Interviewer: This site mixes oily side chains, charges and exposed backbone, so a binder has to cover the greasy parts without stranding polar groups. The target is a surface antigen domain-containing protein from Ramlibacter.

Target sequence: MQPLAWTLLAGLGVACPLAWSQGVRSAQDTPLAMFDDEDIRLMQGAIQQALDSGQRVEWRNDKTRSRGTATPSPAATENCRNLAVENRHKSKVGNMKYQFCKVDGTWKAVS

Starting minibinder: MSKEELLKEMREFLEILEKAREEGKELSDFDLPSVKSQRIYAMVMEISPTAVNVDQQIEALKKLIEEVESQ

The predicted pose of the binder on its target:
Amino acid sequence: MQPLAWTLLAGLGVACPLAWSQGVRSAQDTPLAMFDDEDIRLMQGAIQQALDSGQRVEWRNDKTRSRGTATPSPAATENCRNLAVENRHKSKVGNMKYQFCKVDGTWKAVS
Amino acid sequence: MSKEELLKEMREFLEILEKAREEGKELSDFDLPSVKSQRIYAMVMEISPTAVNVDQQIEALKKLIEEVESQ
């Protein structure tokens, strides 16, 4: 994909691109690329806990200067929850939005 | 991490997705084998949050690989 199709200013003429530009620039520039194995386990645990409890969960790893939050909110369908995930590694920030639905006792990402 | 390490993780996860598709399965039918797979899955969901099945996840990951390779 040409970098110009993803230009830094592609969203200047459109009011809604803020969410679009926050989470997708380059895979190497996201906190996820910098997380160590423990960071990934902490992030996944926080996501699971947030989905199960319906409450915001935070995690932190001082070794890597990484942290994040998983914030659930109601979805239109009763067996589903929206999840906003913020990840940080030092000064880098990434944001993801998911919808999970519980199917056969397991949370599955559906959007 | 290095570009080559990232691409290696991405290609390994692509193999997992392609095997799942061959078997008519979704990721929810598998325990992901490593933390590296979980990292790449999270990246796919960050870039393509609407990729809800294996076919869509494969396409999203292929685009991600192409982007990294071009850098």
């Amino acid at each position: 994909m040409q970098p110009l199709a993803w230009t830094l200013l592609a969203g200047l003429g459109v009011a809604c691109p803020l969410a679009w530009s926050q989470g997708v620039r380059s895979a190497q520039d996201t906190p996820l690329a910098m997380f160590d194995d423990e960071d990934i386990r902490l992030m996944q645990g926080a996501i699971q806990q947030a989905l199960d409890s319906g409450q915001r969960v935070e995690w932190r790893n001082d070794k890597t200067r990484s942290r994040g939050t998983a914030t659930p909110s109601p979805a239109a369908t009763e067996n589903c929850r929206n999840l906003a995930v913020e990840n940080r590694h030092k000064s880098k920030v990434g944001n993801m939005k998911y919808q999970f639905c519980k199917v056969d006792g397991t949370w599955k990402a559906v959007s | 991490m290095s570009k080559e390490e990232l691409l290696k993780e991405m290609r390994e996860f692509l193999e997992i997705l392609e095997k799942a598709r061959e078997e008519g399965k979704e990721l929810s039918d598998f325990d992901l084998p490593s933390v590296k797979s979980q990292r790449i899955y999270a990246m796919v969901m960050e870039i393509s949050p609407t990729a809800v099945n294996v076919d869509q996840q494969i396409e999203a990951l292929k685009k991600l690989i192409e982007e990294v390779e071009s850098q």

What kind of evidence do we have?

Designer: All structures and binding effects here are computer predictions, not laboratory measurements. Each design adds swaps to the template, the best binder so far.

Interviewer: Is the design with R39K and A42E a weaker or stronger partner?

Designer: Far weaker, the prediction says, with no reliable pose. In the binder's second helix, R39 hydrogen-bonds to the backbone of target L32 and F35, and A42 rests against that leucine. Lysine may not reproduce those bonds, and glutamate puts charge beside an oily group. Either could be responsible.

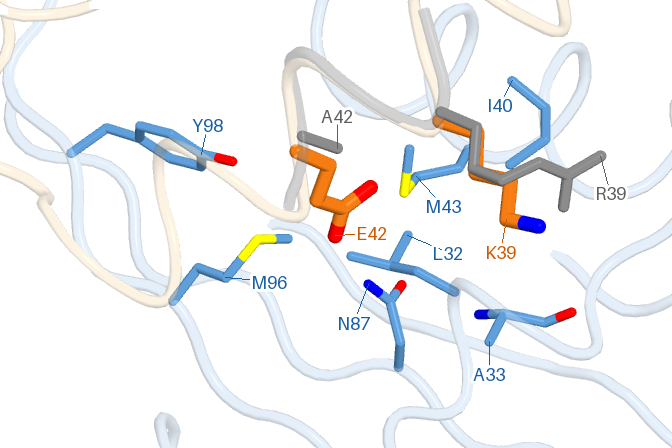
R39K and A42E on the earlier pose near target L32 and I40, with old side chains gray, new ones orange and target residues blue. Each close-up shows one of several predicted models, with close polar atoms joined by dashes; the description keeps to bonds found in a majority of the models.

Interviewer: Compare V68T with the template. Which binds more tightly?

Designer: V68T, by a large predicted margin. In the third helix, valine only grazes target A27 and Q28. Threonine is similar in size but has a hydroxyl, and it hydrogen-bonds to the A27 backbone, which plausibly explains the gain. Binder M1 also gains a backbone bond to target A33. This becomes the template.

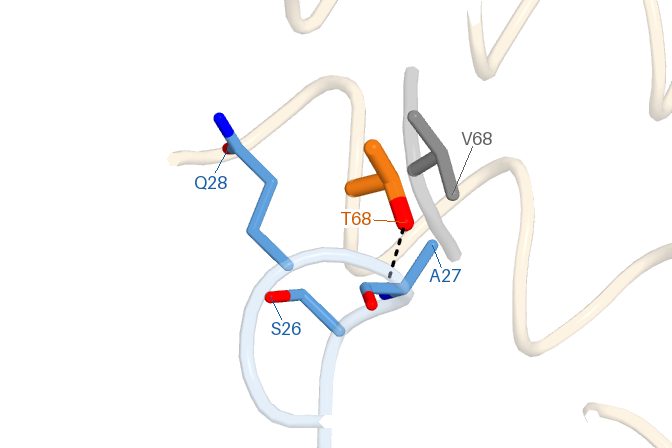
V68T beside target S26, A27 and Q28.

Interviewer: How would binding shift with R39L, M43R, M45Q and V52I?

Designer: It would likely weaken sharply, and no dependable pose emerges. Leucine cannot make R39's backbone bonds or its salt bridge to target D37. Arginine brings charge where binder M43 covers target A27, L32 and A33. The other swaps alter contacts with target Y98 and S111, so blame can't be assigned.

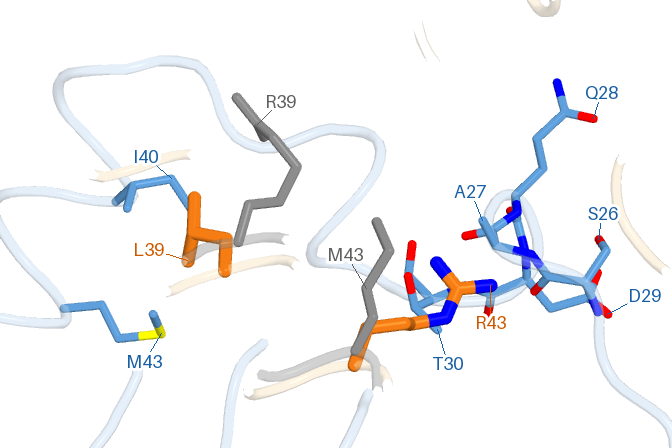
R39L and M43R on the earlier pose, near target A27, T30 and I40.

Interviewer: Claim: V35K makes a better binder. Agree or disagree?

Designer: Disagree; it's predicted to bind far worse. The second-helix valine nestles against target D37, I40 and R41. Lysine keeps only R41 and sets its positive charge near that arginine, so repulsion and lost packing probably both count.

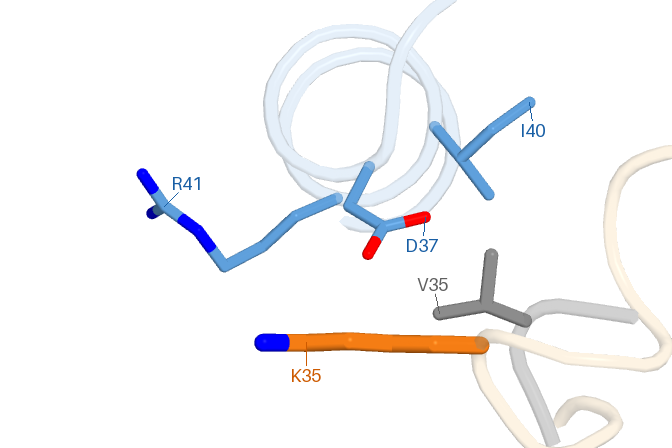
V35K with target D37, I40 and R41.

Interviewer: Any binding benefit from Y41L?

Designer: None; it's a predicted liability. The binder's tyrosine, also on the second helix, leans on target Y98, while leucine finds no lasting contact. It presumably lacks the ring's reach and flat face.

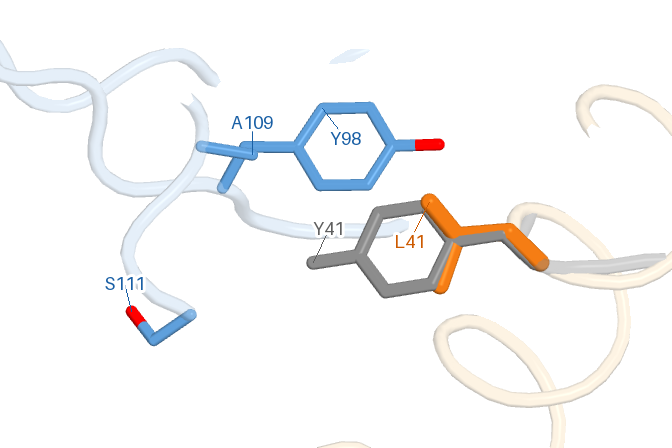
Y41L near target Y98, A109 and S111.

Interviewer: Is the E67Q design tighter or looser?

Designer: Neither; its modelled affinity roughly matches the template's. This third-helix glutamate lies against target V24 and S26, and glutamine just skims V24 and R25. Neither the charge nor that packing seems important. The template stays.

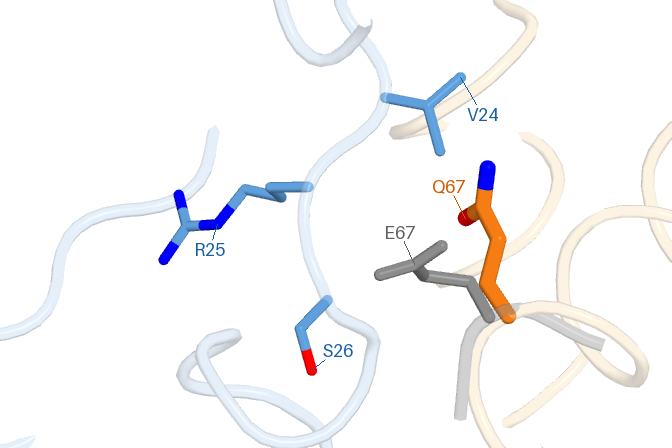
E67Q beside target V24, R25 and S26.

Interviewer: Do F30L, V35P, A42S and M45K make a weaker or stronger partner?

Designer: Stronger, by prediction, so all are carried forward. Serine keeps alanine's contact with target L32, gives up M96 and hydrogen-bonds to Y98. Lysine's long stem rests on Y98 as methionine did, and also reaches target S111. Proline retains only target I40, and binder loop position 30 has no stable contact either way. The new hydrogen bond may help, but no swap is isolated.

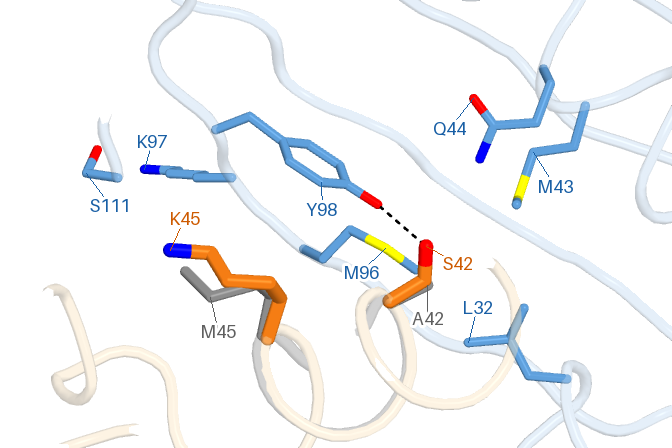
A42S and M45K with target L32, M96, Y98 and S111.

Interviewer: Which binds more tightly, M43G or the template?

Designer: The template, by far; the glycine design has no trustworthy predicted pose. The binder's methionine covers the nonpolar patch of target A27, L32 and A33. Glycine removes that cover and may also loosen the second helix.

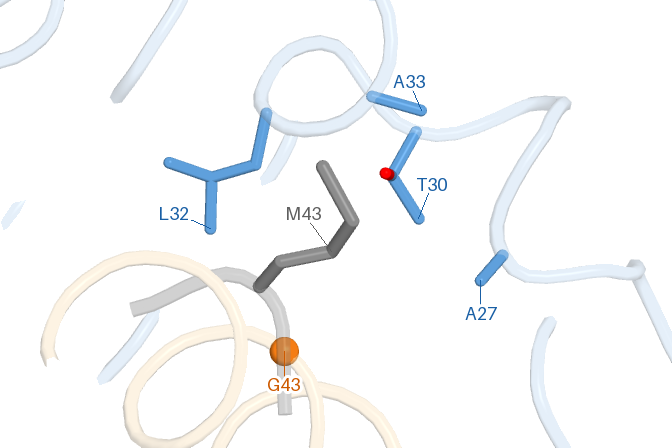
M43G near target A27, T30, L32 and A33.

Interviewer: How would binding shift with V52S?

Designer: It would probably not shift, going by the prediction. This loop valine touches S111, the target's last residue, and serine merely brushes V110 and S111. That edge contact looks dispensable. The template is unchanged.

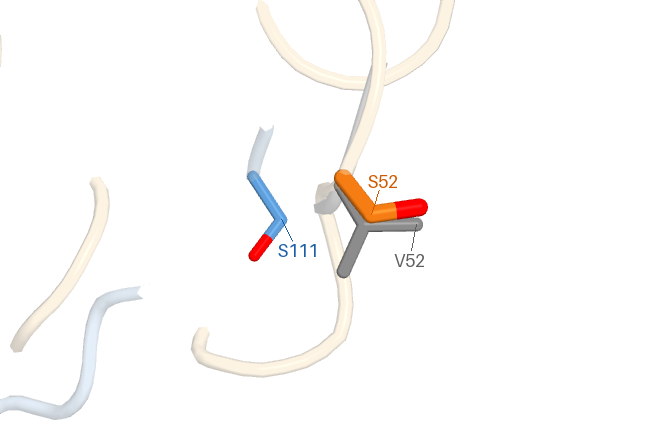
V52S beside target S111.

Interviewer: Claim: I47L with V52K beats the template. Agree?

Designer: Agree, it's predicted to bind better, and becomes the template. On the second helix, leucine keeps isoleucine's contacts with target A27 and T30 and adds R25, perhaps because its branching fits better. Lysine trades valine's packing on target S111 for a glancing touch. The contacts point toward leucine, but the swaps arrive together.

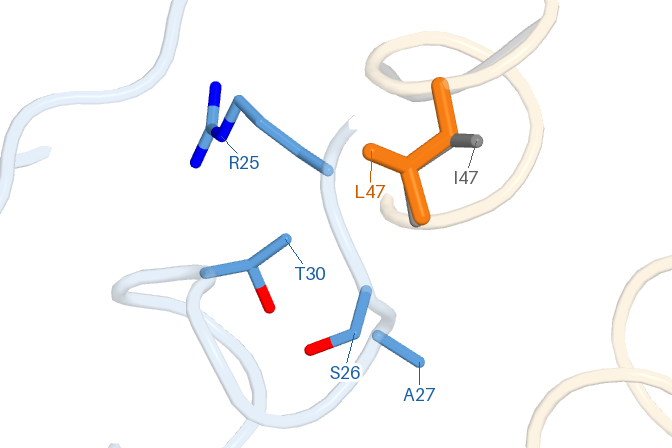
I47L with target R25, S26, A27 and T30.

Interviewer: Any benefit from L27F with E46L?

Designer: None. The pair is a severe predicted liability, without a credible pose. In the second helix, E46 forms a salt bridge with target R25 and lies across T30, G94 and M96. Leucine cannot pair with that charge. Phenylalanine also adds bulk where the binder's loop meets target S111, so this design can't separate the causes.

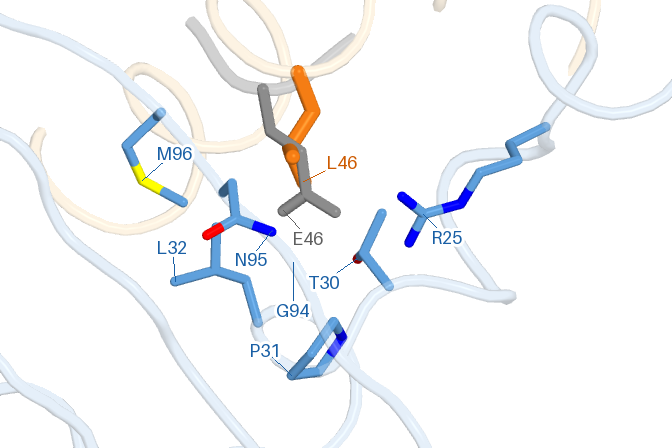
E46L on the earlier pose, near target R25, T30, G94 and M96.

Interviewer: Is Q38I tighter or looser?

Designer: Neither; computed affinity is about level. The second-helix glutamine touches the target's I40, M43 and Q44, and isoleucine keeps only that methionine. Binder P33 gains target F100 while binder K45 loses S111, so the changes may cancel. The swap isn't kept.

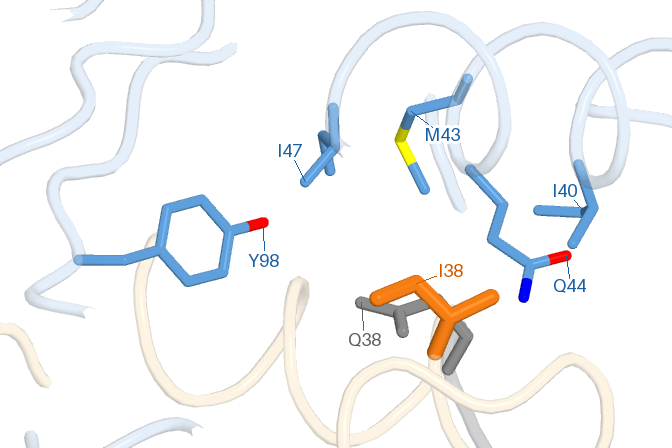
Q38I with target I40, M43 and Q44.

Interviewer: With K25I, Q38I and Q57A together, weaker or stronger?

Designer: Stronger, it appears from the prediction, and this is the new template. Isoleucine 38 now meets target I40 and Q44. Binder positions 25, in a loop, and 57, in the third helix, make no sustained target contact before or after. Elsewhere, binder D29 gains a salt bridge to target K108, while binder Y41 leaves Y98. Since Q38I alone is neutral, the other swaps may act indirectly, but the contacts don't show how.

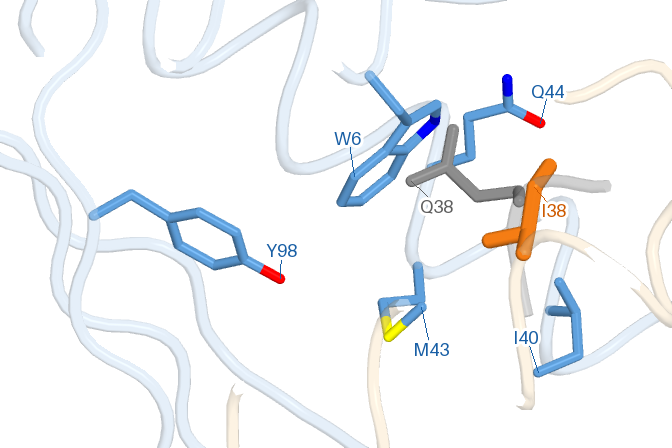
Q38I near target I40, M43, Q44 and Y98.

Interviewer: Compare M1F, K45V and P49I with the template. Which binds more tightly?

Designer: The template is predicted to, by a wide margin; the variant has no convincing pose. Binder M1 sits against target A33, where a ring may fit poorly. Valine is probably too short to replace K45 across target M96 and Y98. P49 makes no regular contact but may shape its loop. The cause stays unresolved.

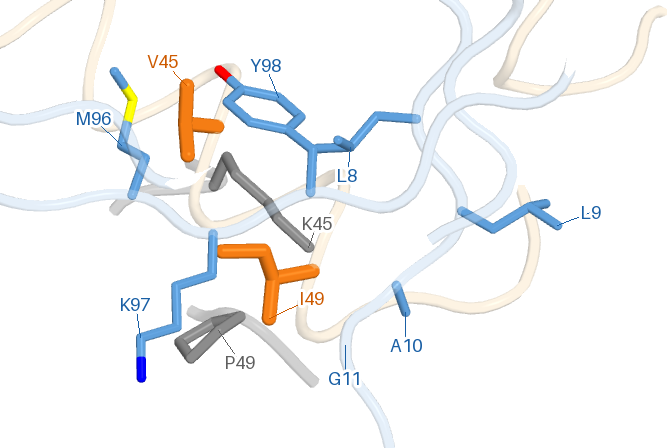
K45V and P49I on the earlier pose, with target M96, K97 and Y98.

Interviewer: How would binding shift with M1L, L27F, S42R and L47E?

Designer: It would likely weaken greatly, with no clear predicted pose. Arginine may crowd the small space serine occupies against target L32 and M96. Glutamate replaces leucine's nonpolar cover over target R25, A27 and T30. M1L alters the contact with target A33, while binder L27 now has no firm contact. No swap can be singled out.

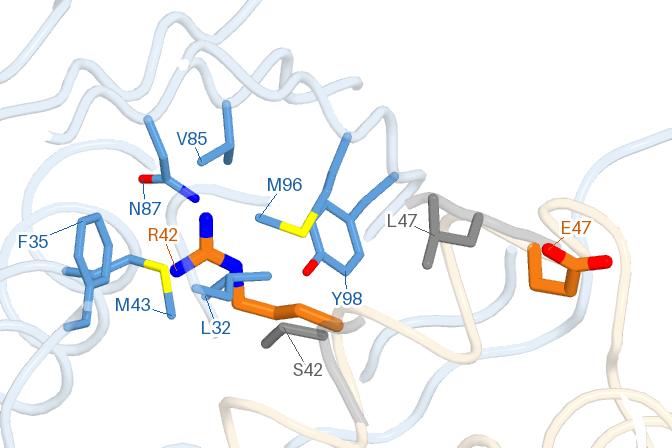
S42R and L47E on the earlier pose, with target L32, M96 and Y98.

Interviewer: Claim: E46L alone makes a better binder. Agree or disagree?

Designer: Disagree; it's predicted to bind far worse. Leucine touches target A27 and M96, but the salt bridge to R25 is gone and the binder shifts. Binder M1 loses its backbone bond to target A33, and binder L6 leaves A27 and Q28. New contacts, including binder Y41 on target Y98, don't compensate. The glutamate seems to hold the pose in register.

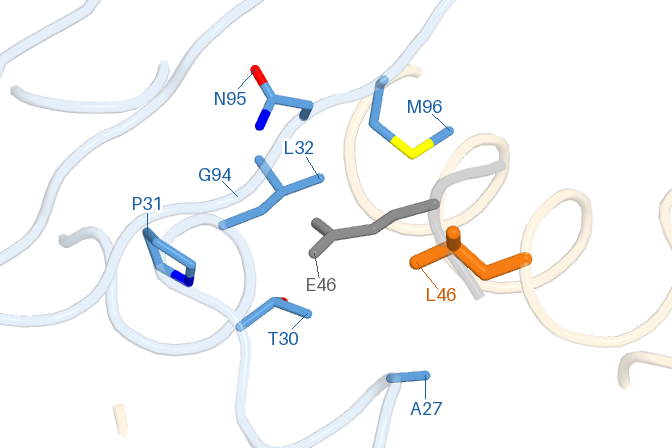
E46L with target A27, T30, G94 and M96.

Interviewer: Which design comes out best overall?

Designer: The one that adds K25I, Q38I and Q57A to the earlier V68T, F30L, V35P, A42S, M45K, I47L and V52K. It's predicted to bind far better than the start, with a confidently modelled interface.

Final sequence: MSKEELLKEMREFLEILEKAREEGIELSDLDLPSPKSIRIYSMVKELSPTAKNVDQAIEALKKLIEETESQ

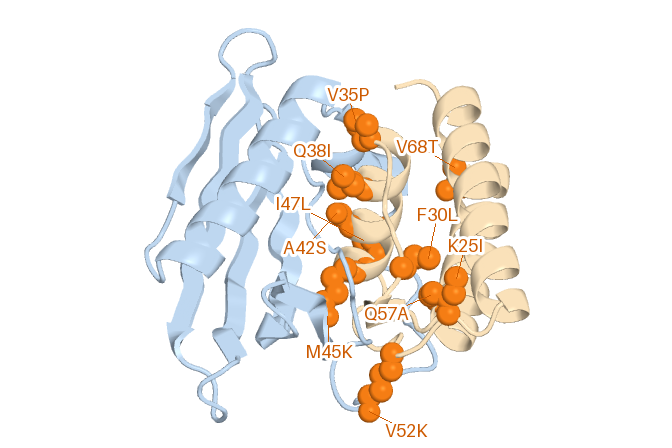
The final complex, with the target pale blue, the binder pale orange and side chains that differ from the start as orange spheres.

Interviewer: So what does this target want from a binder?

Designer: The predictions favor an interface carried by the binder's second helix. They favor methionine at 43 over target L32 and A33, and glutamate at 46 paired with target R25; lone swaps at either are very costly. With less direct evidence, they favor arginine at 39 for backbone hydrogen bonds, a small residue at 42, a long one at 45 over target Y98, and a nonpolar one at 47.

Threonine at binder 68 and tyrosine at 41 are also preferred, though their contacts aren't evident in the final interface. Positions 38, 52 and 67 tolerate some change.

The predictions argue against lysine at binder 35 beside target R41, against stripping the cover from target L32, and against trading the salt bridge at 46 for a greasy side chain.